Nanobody mutations against a peptide-methionine (R)-S-oxide reductase

The target, peptide-methionine (R)-S-oxide reductase from Alphaproteobacteria: MKFAPILALALLAAGGAGYYAYAQTRQPALHTERSPNALERLRNWVMDRNGTERAFDNQYWDHHETGIYVEARTGEALFASTNKFDSGSGWPSFTTPIDPDNIILREDNALGMRRIEVRSRRGNAHLGHVFDDGPRNSGGQRFCINSCAIRFIPRARMEAEGYGRYLSIVDGTAQTASR

The starting binder, a nanobody (VHH): QVQLVESGGGLVQAGGSLRLSCAASGRTLSDYIMGWYRQAPGKQRELVAAITSSGRTGYGDFVKGRFTISRGNAKNTVYLQMNSLSVEDTAVYYCAAWLEGVPLPLTGGGGEYYYWGQGTQVTVSS

Backbone model:
């Protein structure tokens, strides 16, 4: 009896522990409702409770407009369109933050794996994770970010909204690459 | 306990087509992305295609419209239609399933969060 239950639990632990931990943290109702209140609850669950949006079912995973992405609550600048790439992961992915001082990195050992969490400095909110599997010609990093934790500012609105200091980063890959 | 079983691999001439199939058994994978990775000798395993339980898809850059992933009605079966094959596509192709709400390394690292098939060989001859 003792050996058989232990063996069965060990086999389930290899795959079942990950699914069980995921199932305990997800809130399915947040992903199916599209009302403004449901979107705000999803944002709060992600940013305040370290939740993760569904892959390929979020606002910015295949977004390609020119501009910047700011922290959804504080407006602090986080990422530029010029550093966004299609990773195939199902979340918006960036090679580098627009300003490293606006980002906090810390170890995340949840779900029985070691990842590096990305948080906003001013808001101290969960944004996502950074991995070392990004494009090697751009520094090898992939910032994998929840769409609901960020808000897009189109290039045309950047000056009017106080983000003019980032226009040189957004306006030219050659300018960013040479400087 | 989930088991993934691939079929449909084999030898094909360059320019030809193959259809890979993968069936999952054990439990329903409604919260899982299913997809295909490949590994050629001496290379890292790389993502070929992924599909969510709701039918949204992603592809590796090298696919360039040549491959199409689809998912069966029960969401526990995935297919990969591969067209216009070249010798560069020669590899072992692995079916995989992973949680759609957990960010993971693109190389398939974090193996306890992936279910893996045993792989099926695809060989493209010139």
């Amino acid at each position: 009896m003792k050996f058989a239950p232990i063996l069965a639990l060990a086999l389930l632990a290899a795959g079942g522990a990950g699914y069980y931990a995921y199932a305990q943290t997800r809130q399915p109702a947040l992903h199916t409702e599209r009302s403004p209140n449901a979107l705000e609850r999803l944002r709060n669950w992600v940013m305040d409770r370290n939740g993760t949006e569904r892959a390929f079912d979020n606002q910015y995973w295949d977004h390609h407009e020119t501009g910047i992405y700011v922290e959804a609550r504080t407006g602090e600048a986080l990422f530029a369109s010029t550093n966004k790439f299609d990773s195939g992961s199902g979340w918006p992915s960036f090679t580098t933050p627009i300003d490293p001082d606006n980002i906090i990195l810390r170890e995340d050992n949840a779900l029985g794996m070691r990842r590096i969490e990305v948080r906003s400095r001013r808001g101290n909110a969960h944004l996502g994770h950074v991995f070392d599997d990004g494009p090697r010609n751009s520094g090898g990093q992939r910032f994998c970010i929840n769409s609901c934790a960020i808000r897009f500012i189109p290039r045309a609105r950047m000056e009017a909204e106080g983000y003019g200091r980032y226009l040189s980063i957004v306006d030219g890959t050659a300018q960013t690459a040479s400087r | 306990q989930v088991q993934l079983v691939e079929s449909g691999g084999g030898l094909v001439q360059a320019g030809g087509s193959l259809r890979l199939s993968c069936a999952a058994s054990g439990r329903t994978l409604s919260d899982y992305i299913m997809g295909w990775y490949r590994q050629a000798p001496g290379k890292q395993r790389e993502l070929v295609a992924a599909i969510t339980s709701s039918g949204r898809t992603g592809y590796g850059d090298f696919v360039k419209g040549r491959f199409t992933i689809s998912r069966g009605n029960a969401k526990n079966t995935v297919y990969l239609q591969m067209n216009s094959l070249s010798v560069e596509d020669t590899a072992v192709y692995y079916c995989a399933a992973w949680l759609e709400g957990v960010p993971l390394p693109l190389t398939g690292g974090g193996g306890e969060y992936y279910y893996w098939g045993q792989g099926t060989q695809v060989t493209v001859s010139s």

Residues are numbered sequentially along each chain, without an antibody scheme. The site on the target spans a helical stretch around Tyr19 and Tyr22, the basic residues Arg26 and Arg54, a loop bearing Phe56, and an aromatic patch of Trp91 and Phe131. The binder's CDR3 makes most of the starting contacts, while CDR1 reaches the helix and CDR2 meets the Phe56 loop. Nothing here is measured: the structures are predicted, and every effect comes from comparing computed interfaces. Each trial is built on, and judged against, the best design so far, called the working design. Mutations are always in the binder.

Trial 1. V102W, in CDR3, has a strongly negative predicted effect. Val102 rests against target Tyr22 and Leu111, and with tryptophan there the binder cannot be placed reliably. The indole is probably too large for the space, though there are no new contacts to confirm this. The starting sequence remains the working design.

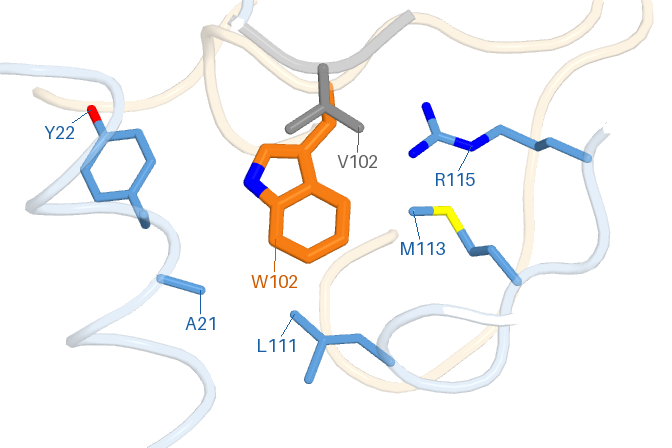
V102W, with the old side chain in gray, the new one in orange, and target residues including Tyr22, Leu111 and Met113 in blue. Here and below, any dashes link polar atoms that lie close in one sampled model; a bond that most other predictions lack is treated as absent in the text.

Trial 2. For G58P, in CDR2, the predicted effect is positive. Glycine only grazes target Phe56, whereas proline lies against both Phe56 and Trp61. Its ring likely helps by covering aromatic surface that glycine leaves open. Binder Asp31 loses contact with target Tyr22, but the balance is favorable and G58P is carried forward.

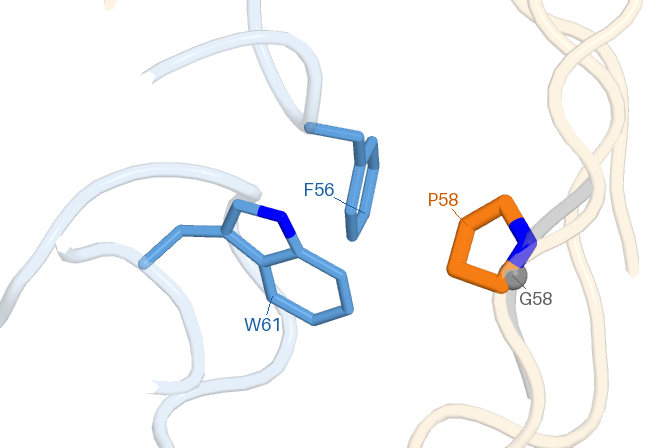
G58P beside target Phe56 and Trp61, with the old binder laid onto the new pose.

Trial 3. D31S in CDR1, with T107V and Y113N in CDR3, gives a negative predicted effect. Ser31 loses the aspartate's hydrogen bond to target Tyr19 and its salt bridge to Arg26. Asn113 still touches target Met113 but gives up Gly18 and Leu111. Val107 gains contact with target Asp133, yet the binder shifts, and its Leu99 and Val102 leave the helix. A weakened hold on that helix is a plausible cause. The mutations are dropped.

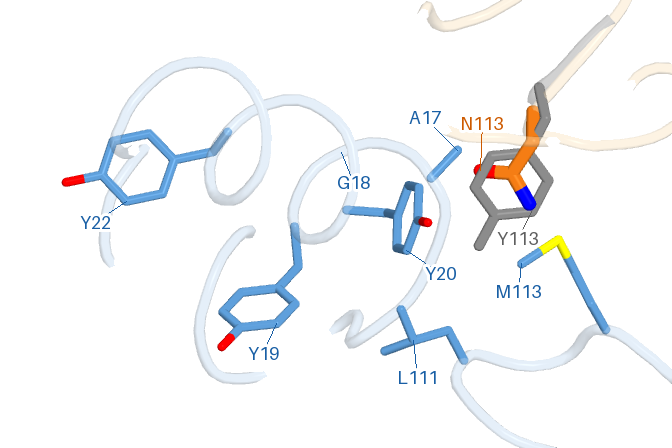
Y113N among target Gly18, Tyr19, Tyr22, Leu111 and Met113.

Trial 4. The CDR3 pair L106I and Y113H is predicted to be neutral. Ile106 loses target Ser89 but keeps Ser87, Arg142 and its main-chain hydrogen bond to Asp133. His113 reproduces the tyrosine's contacts, including the hydrogen bond to the backbone of target Leu111, which suggests that another polar aromatic ring can serve here. The working design is unchanged.

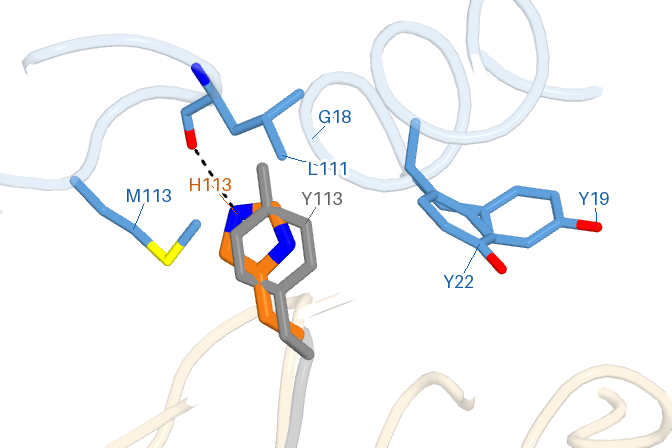
Y113H with target Gly18, Leu111 and Met113 nearby.

Trial 5. P58G in CDR2 comes with P103K in CDR3, and the predicted effect is strongly negative. No dependable binding geometry emerges. The first mutation undoes the gain of trial 2, while the second removes a ring nestled against target Thr52, Trp91 and Phe131. A long, charged lysine probably suits that aromatic patch poorly, though its share of the loss is not isolated. Both prolines stay.

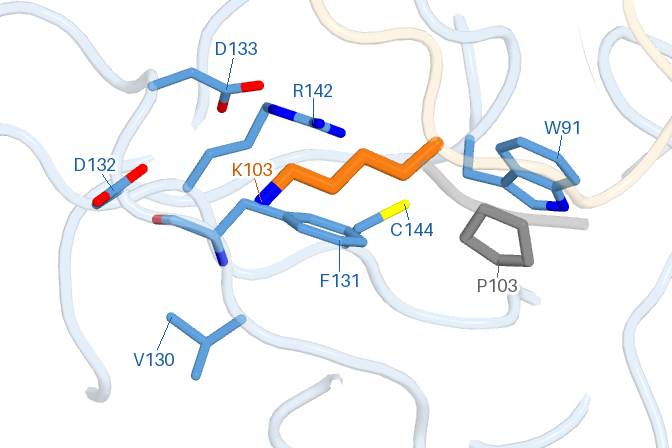
P103K laid onto the earlier design's pose, near target Trp91, Phe131, Arg142 and Cys144.

Trial 6. Together, E100D, G101D and L104G in CDR3 have a positive predicted effect. Asp100 keeps the salt bridge to target Arg54 and the backbone pairing with Ala55, and adds a bridge to Arg26. Asp101, replacing a glycine with only glancing contacts, also pairs with target Arg26 and hydrogen-bonds to Tyr22. Gly104 gives up target Met113 but retains its main-chain bond to Arg142. Better charge matching is the likely benefit, although no mutation is tested alone. All three enter the working design.

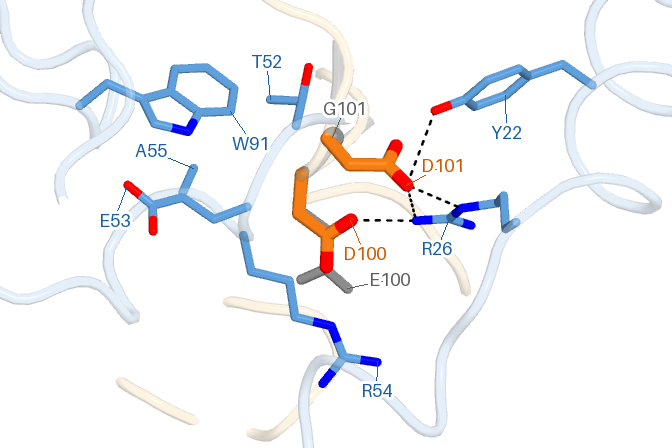
E100D and G101D facing target Tyr22, Arg26, Arg54 and Ala55.

Trial 7. With D101F, V102E and P103S in CDR3, the predicted effect is negative. Phe101 loses the polar links to target Tyr22 and Arg26, and Glu102 lacks the valine's nonpolar contact with Tyr22 and Leu111. Of the proline's target partners, Ser103 holds only Phe131. Each position loses something, so the cost may be shared. None is kept.

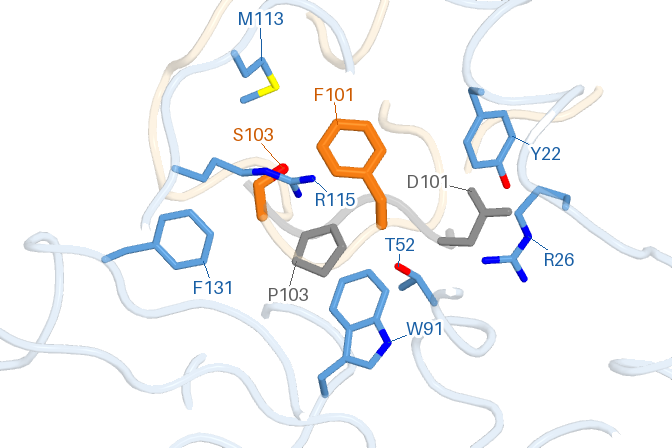
P103S and D101F with target Tyr22, Arg26, Trp91 and Phe131.

Trial 8. R27L in CDR1, plus D100L and D101T in CDR3, comes out negative in the prediction. Position 27 is marginal with either residue. Leu100 and Thr101 both touch target Arg54, and the backbone bond to target Ala55 survives, but the aspartates' salt bridges disappear. This suggests that simple contact cannot replace negative charge beside these arginines. The working design stands.

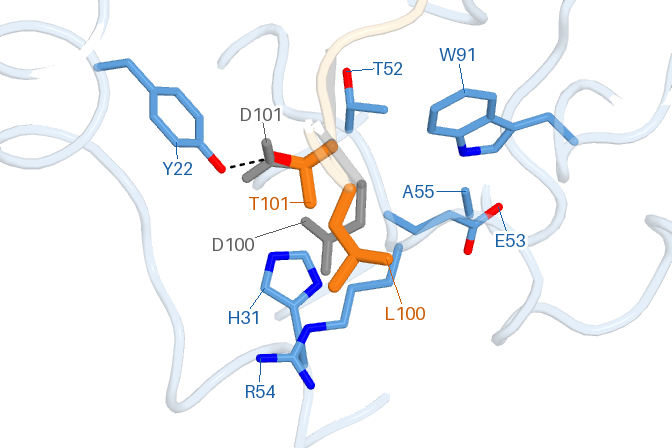
D101T and D100L near target Tyr22, Thr52, Arg54 and Ala55.

Trial 9. I33V in CDR1 and W98F in CDR3 yield a positive predicted effect. Val33 touches target Phe56 as isoleucine does, while Phe98 loses the tryptophan's contact with it and finds no stable partner. Elsewhere, binder Asp31 settles against target Arg26. These contacts do not clearly explain the improvement. Both mutations are carried forward.

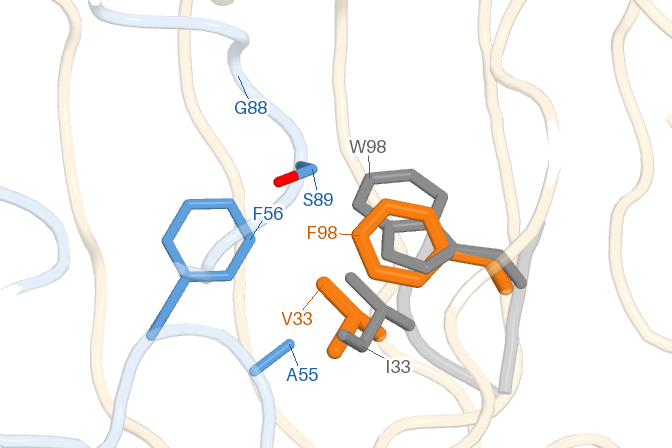
I33V and W98F beside target Ala55, Phe56, Gly88 and Ser89.

Trial 10. R56W in CDR2 and G104F in CDR3 leave the prediction about level. Trp56 forfeits the arginine's salt bridge to target Asp57, while Phe104 adds contact with target Trp91 and keeps the main-chain bond to Arg142. Binder Asp101 gains a bridge to target Arg54, and binder Tyr113 loses its hydrogen bond to target Leu111. Gains and losses may cancel. Neither mutation is adopted.

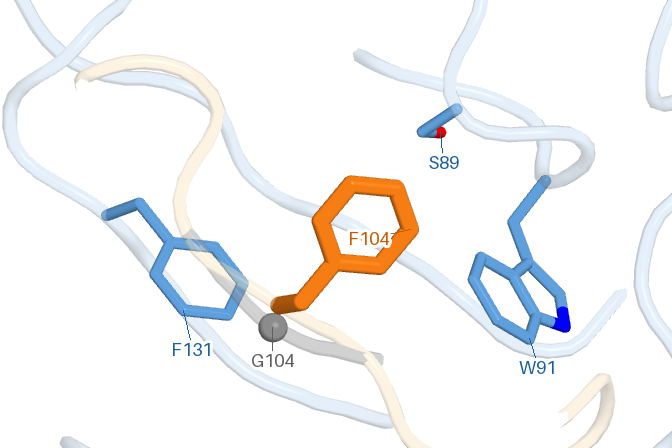
G104F with target Ser89, Trp91 and Phe131.

Trial 11. For F98G, D101V and P103E, all in CDR3, the predicted effect is negative. Position 98 still has no stable partner. Val101 touches more of the target but cannot form the aspartate's bonds to Tyr22 and Arg26, and binder Asp100 loses its Arg26 bridge too. Glu103 keeps the proline's contacts and adds target Cys144 and a hydrogen bond to His129. Lost charge pairing, or the cost of burying glutamate, may outweigh these additions. The set is discarded.

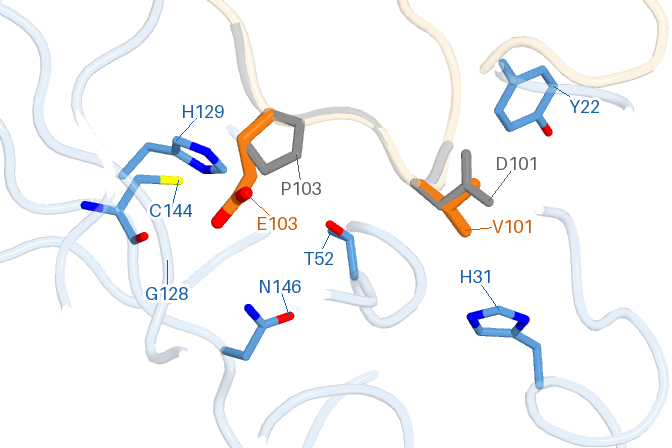
P103E and D101V among target Tyr22, His31, Thr52, His129 and Cys144.

Trial 12. P58L in CDR2 with F98L in CDR3 has a neutral predicted effect. Leu58 covers target Phe56 and Trp61 as proline does, although binder Ala50 and Thr52 slip off Phe56. Leu98, like phenylalanine, makes no lasting contact. Position 58 appears to accept another nonpolar side chain, but the working design keeps Pro58 and Phe98.

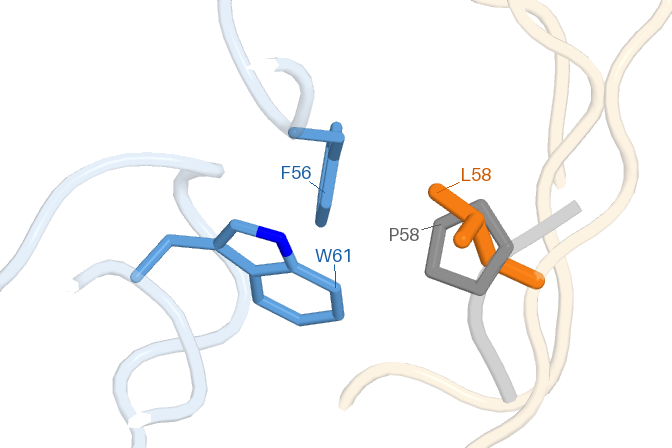
P58L next to target Phe56 and Trp61.

Trial 13. L99E, P105Y and G110F in CDR3 produce a negative predicted effect. Glu99 trades the leucine's contact with target Tyr19 and Tyr22 for a salt bridge to Arg26, while binder Asp31 and Asp100 lose theirs. The extra acid may merely compete for an arginine that is already paired. Tyr105 keeps target Phe131 and adds Asp133, and Phe110 finds no consistent partner. Nothing is carried forward.

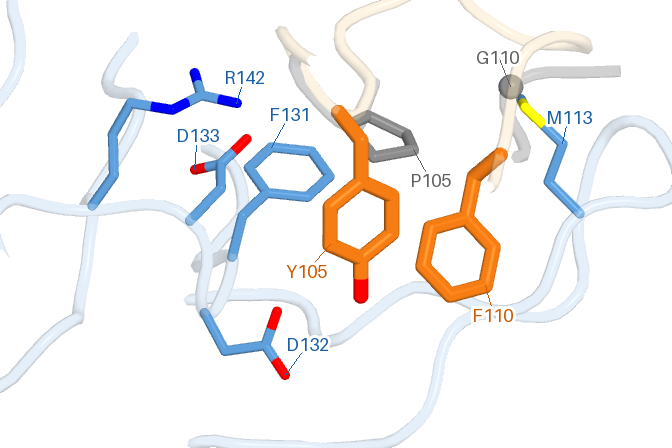
P105Y and G110F with target Met113, Phe131, Asp133 and Arg142.

Trial 14. The CDR3 mutations D100E, G104V and L106I make no appreciable predicted difference. Glu100 forms the same bridges as aspartate, Val104 adds target Met113, and Ile106 adds target Ser87, with their main-chain bonds intact. Binder Asp101 loses its bridge to target Arg26 while gaining contact with His31 and Thr52, so that particular bridge seems dispensable here. The working design stays as it is.

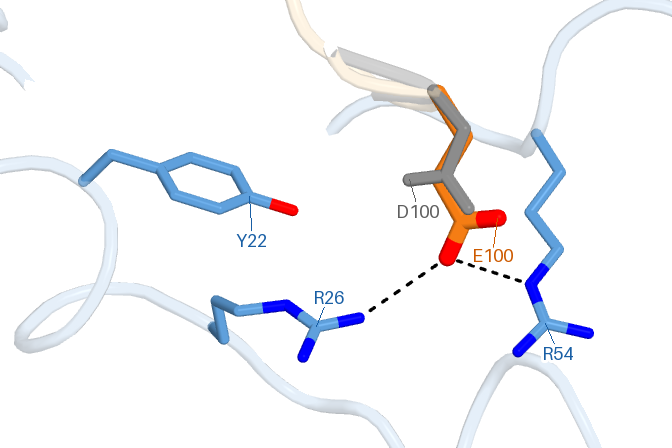
D100E near target Tyr22, Arg26 and Arg54.

Trial 15. F98W, G104I and Y113L are combined in CDR3, with a negative predicted effect. Trp98 regains target Phe56, and Ile104 makes only the main-chain bond that glycine already provides. Leu113 loses target Met113 and the hydrogen bonds to the backbone of Gly18 and Leu111. The missing polar ring may matter, but the trial also reverses part of trial 9, so the cause is uncertain. All three are set aside.

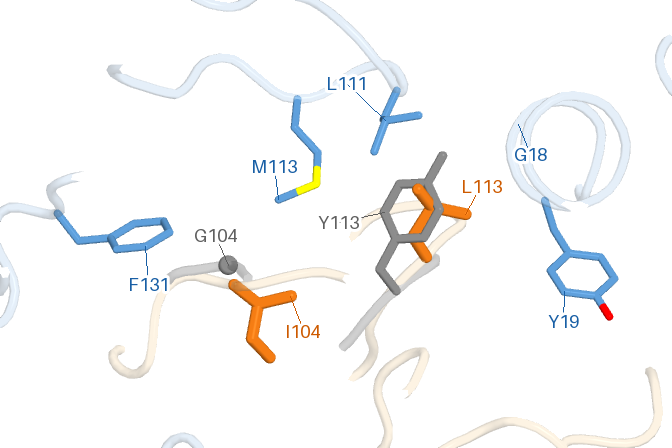
Y113L and G104I among target Gly18, Tyr19, Leu111, Met113 and Phe131.

Trial 16. For P58M in CDR2, with P103V and E112A in CDR3, the prediction is negative. Met58 preserves contact with target Phe56 and Trp61, and Val103 exchanges target Thr52 for Cys144. The clearest loss is at Glu112, which hydrogen-bonds to the backbone of target Gly18 and Tyr19, whereas alanine only brushes that region. Acids often suit the exposed amides at the start of a helix, which could explain the decline. The working design is retained.

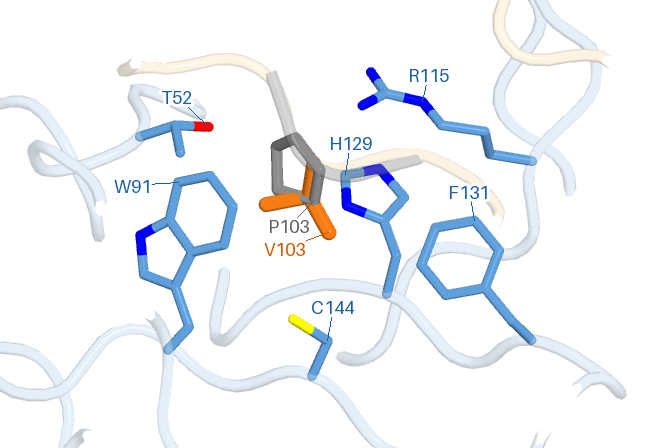
P103V with target Thr52, Trp91, Phe131 and Cys144.

Trial 17. F98W, D101W and E112K in CDR3 have a negative predicted effect. Trp98 touches target Phe56 and hydrogen-bonds to the backbone of Ser89. Trp101 contacts target Gln24, Arg54 and Leu111 in place of Tyr22 and Arg26, and Lys112 lets go of the helix. Binder Asp31 also loses its bridge to target Arg26. Removing these acids probably costs more than the tryptophans return, and the mutations are not kept.

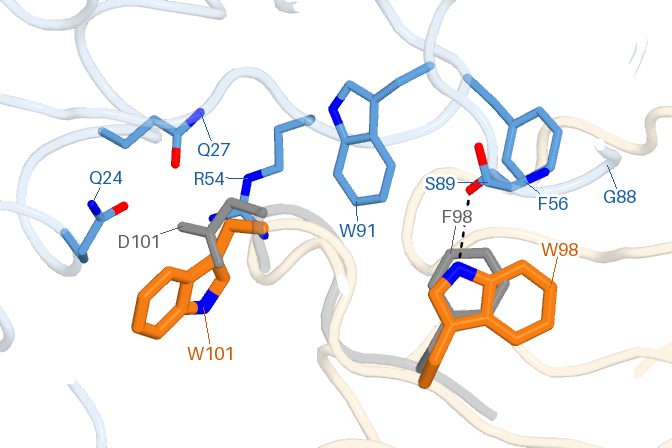
D101W and F98W near target Gln24, Arg54, Phe56 and Ser89.

The best design overall is the working design from trial 9: QVQLVESGGGLVQAGGSLRLSCAASGRTLSDYVMGWYRQAPGKQRELVAAITSSGRTPYGDFVKGRFTISRGNAKNTVYLQMNSLSVEDTAVYYCAAFLDDVPGPLTGGGGEYYYWGQGTQVTVSS

It carries I33V, G58P, W98F, E100D, G101D and L104G. Their combined predicted effect relative to the start is strongly positive, and the interface is modelled with confidence.

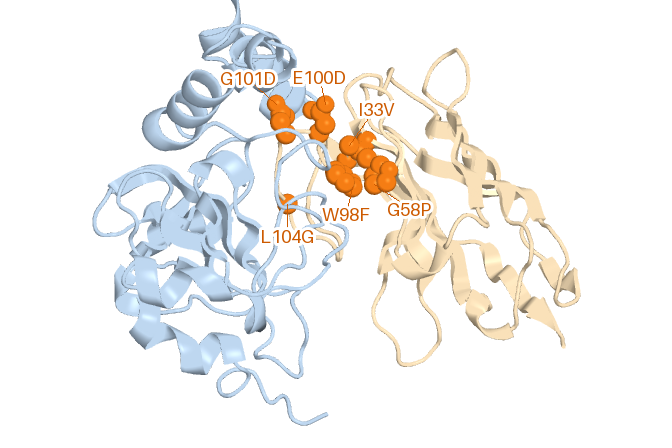
The whole final complex, with the target in pale blue, the binder in pale orange, and side chains that differ from the start as orange spheres.

Against this target, the predictions favor acidic binder residues at 31, 100 and 101, facing target Arg26 and Arg54, with either aspartate or glutamate at 100. Along the target helix, they favor the binder's nonpolar Leu99 and compact Val102, with Glu112 and a hydrogen-bonding aromatic, tyrosine or histidine, at 113. Proline at 103 suits target Trp91 and Phe131, and proline or leucine at 58 covers target Phe56 and Trp61. Binder positions 104 and 106 hydrogen-bond through the main chain and tolerate some side-chain variety.

The predictions disfavor tryptophan at 102 and glycine at 58, both judged from single mutations. On the less certain evidence of combined mutations, they also argue against replacing Pro103, removing the acids, putting another acid at 99, or losing the ring at 113. Overall, they favor matched charge and close fit over added bulk.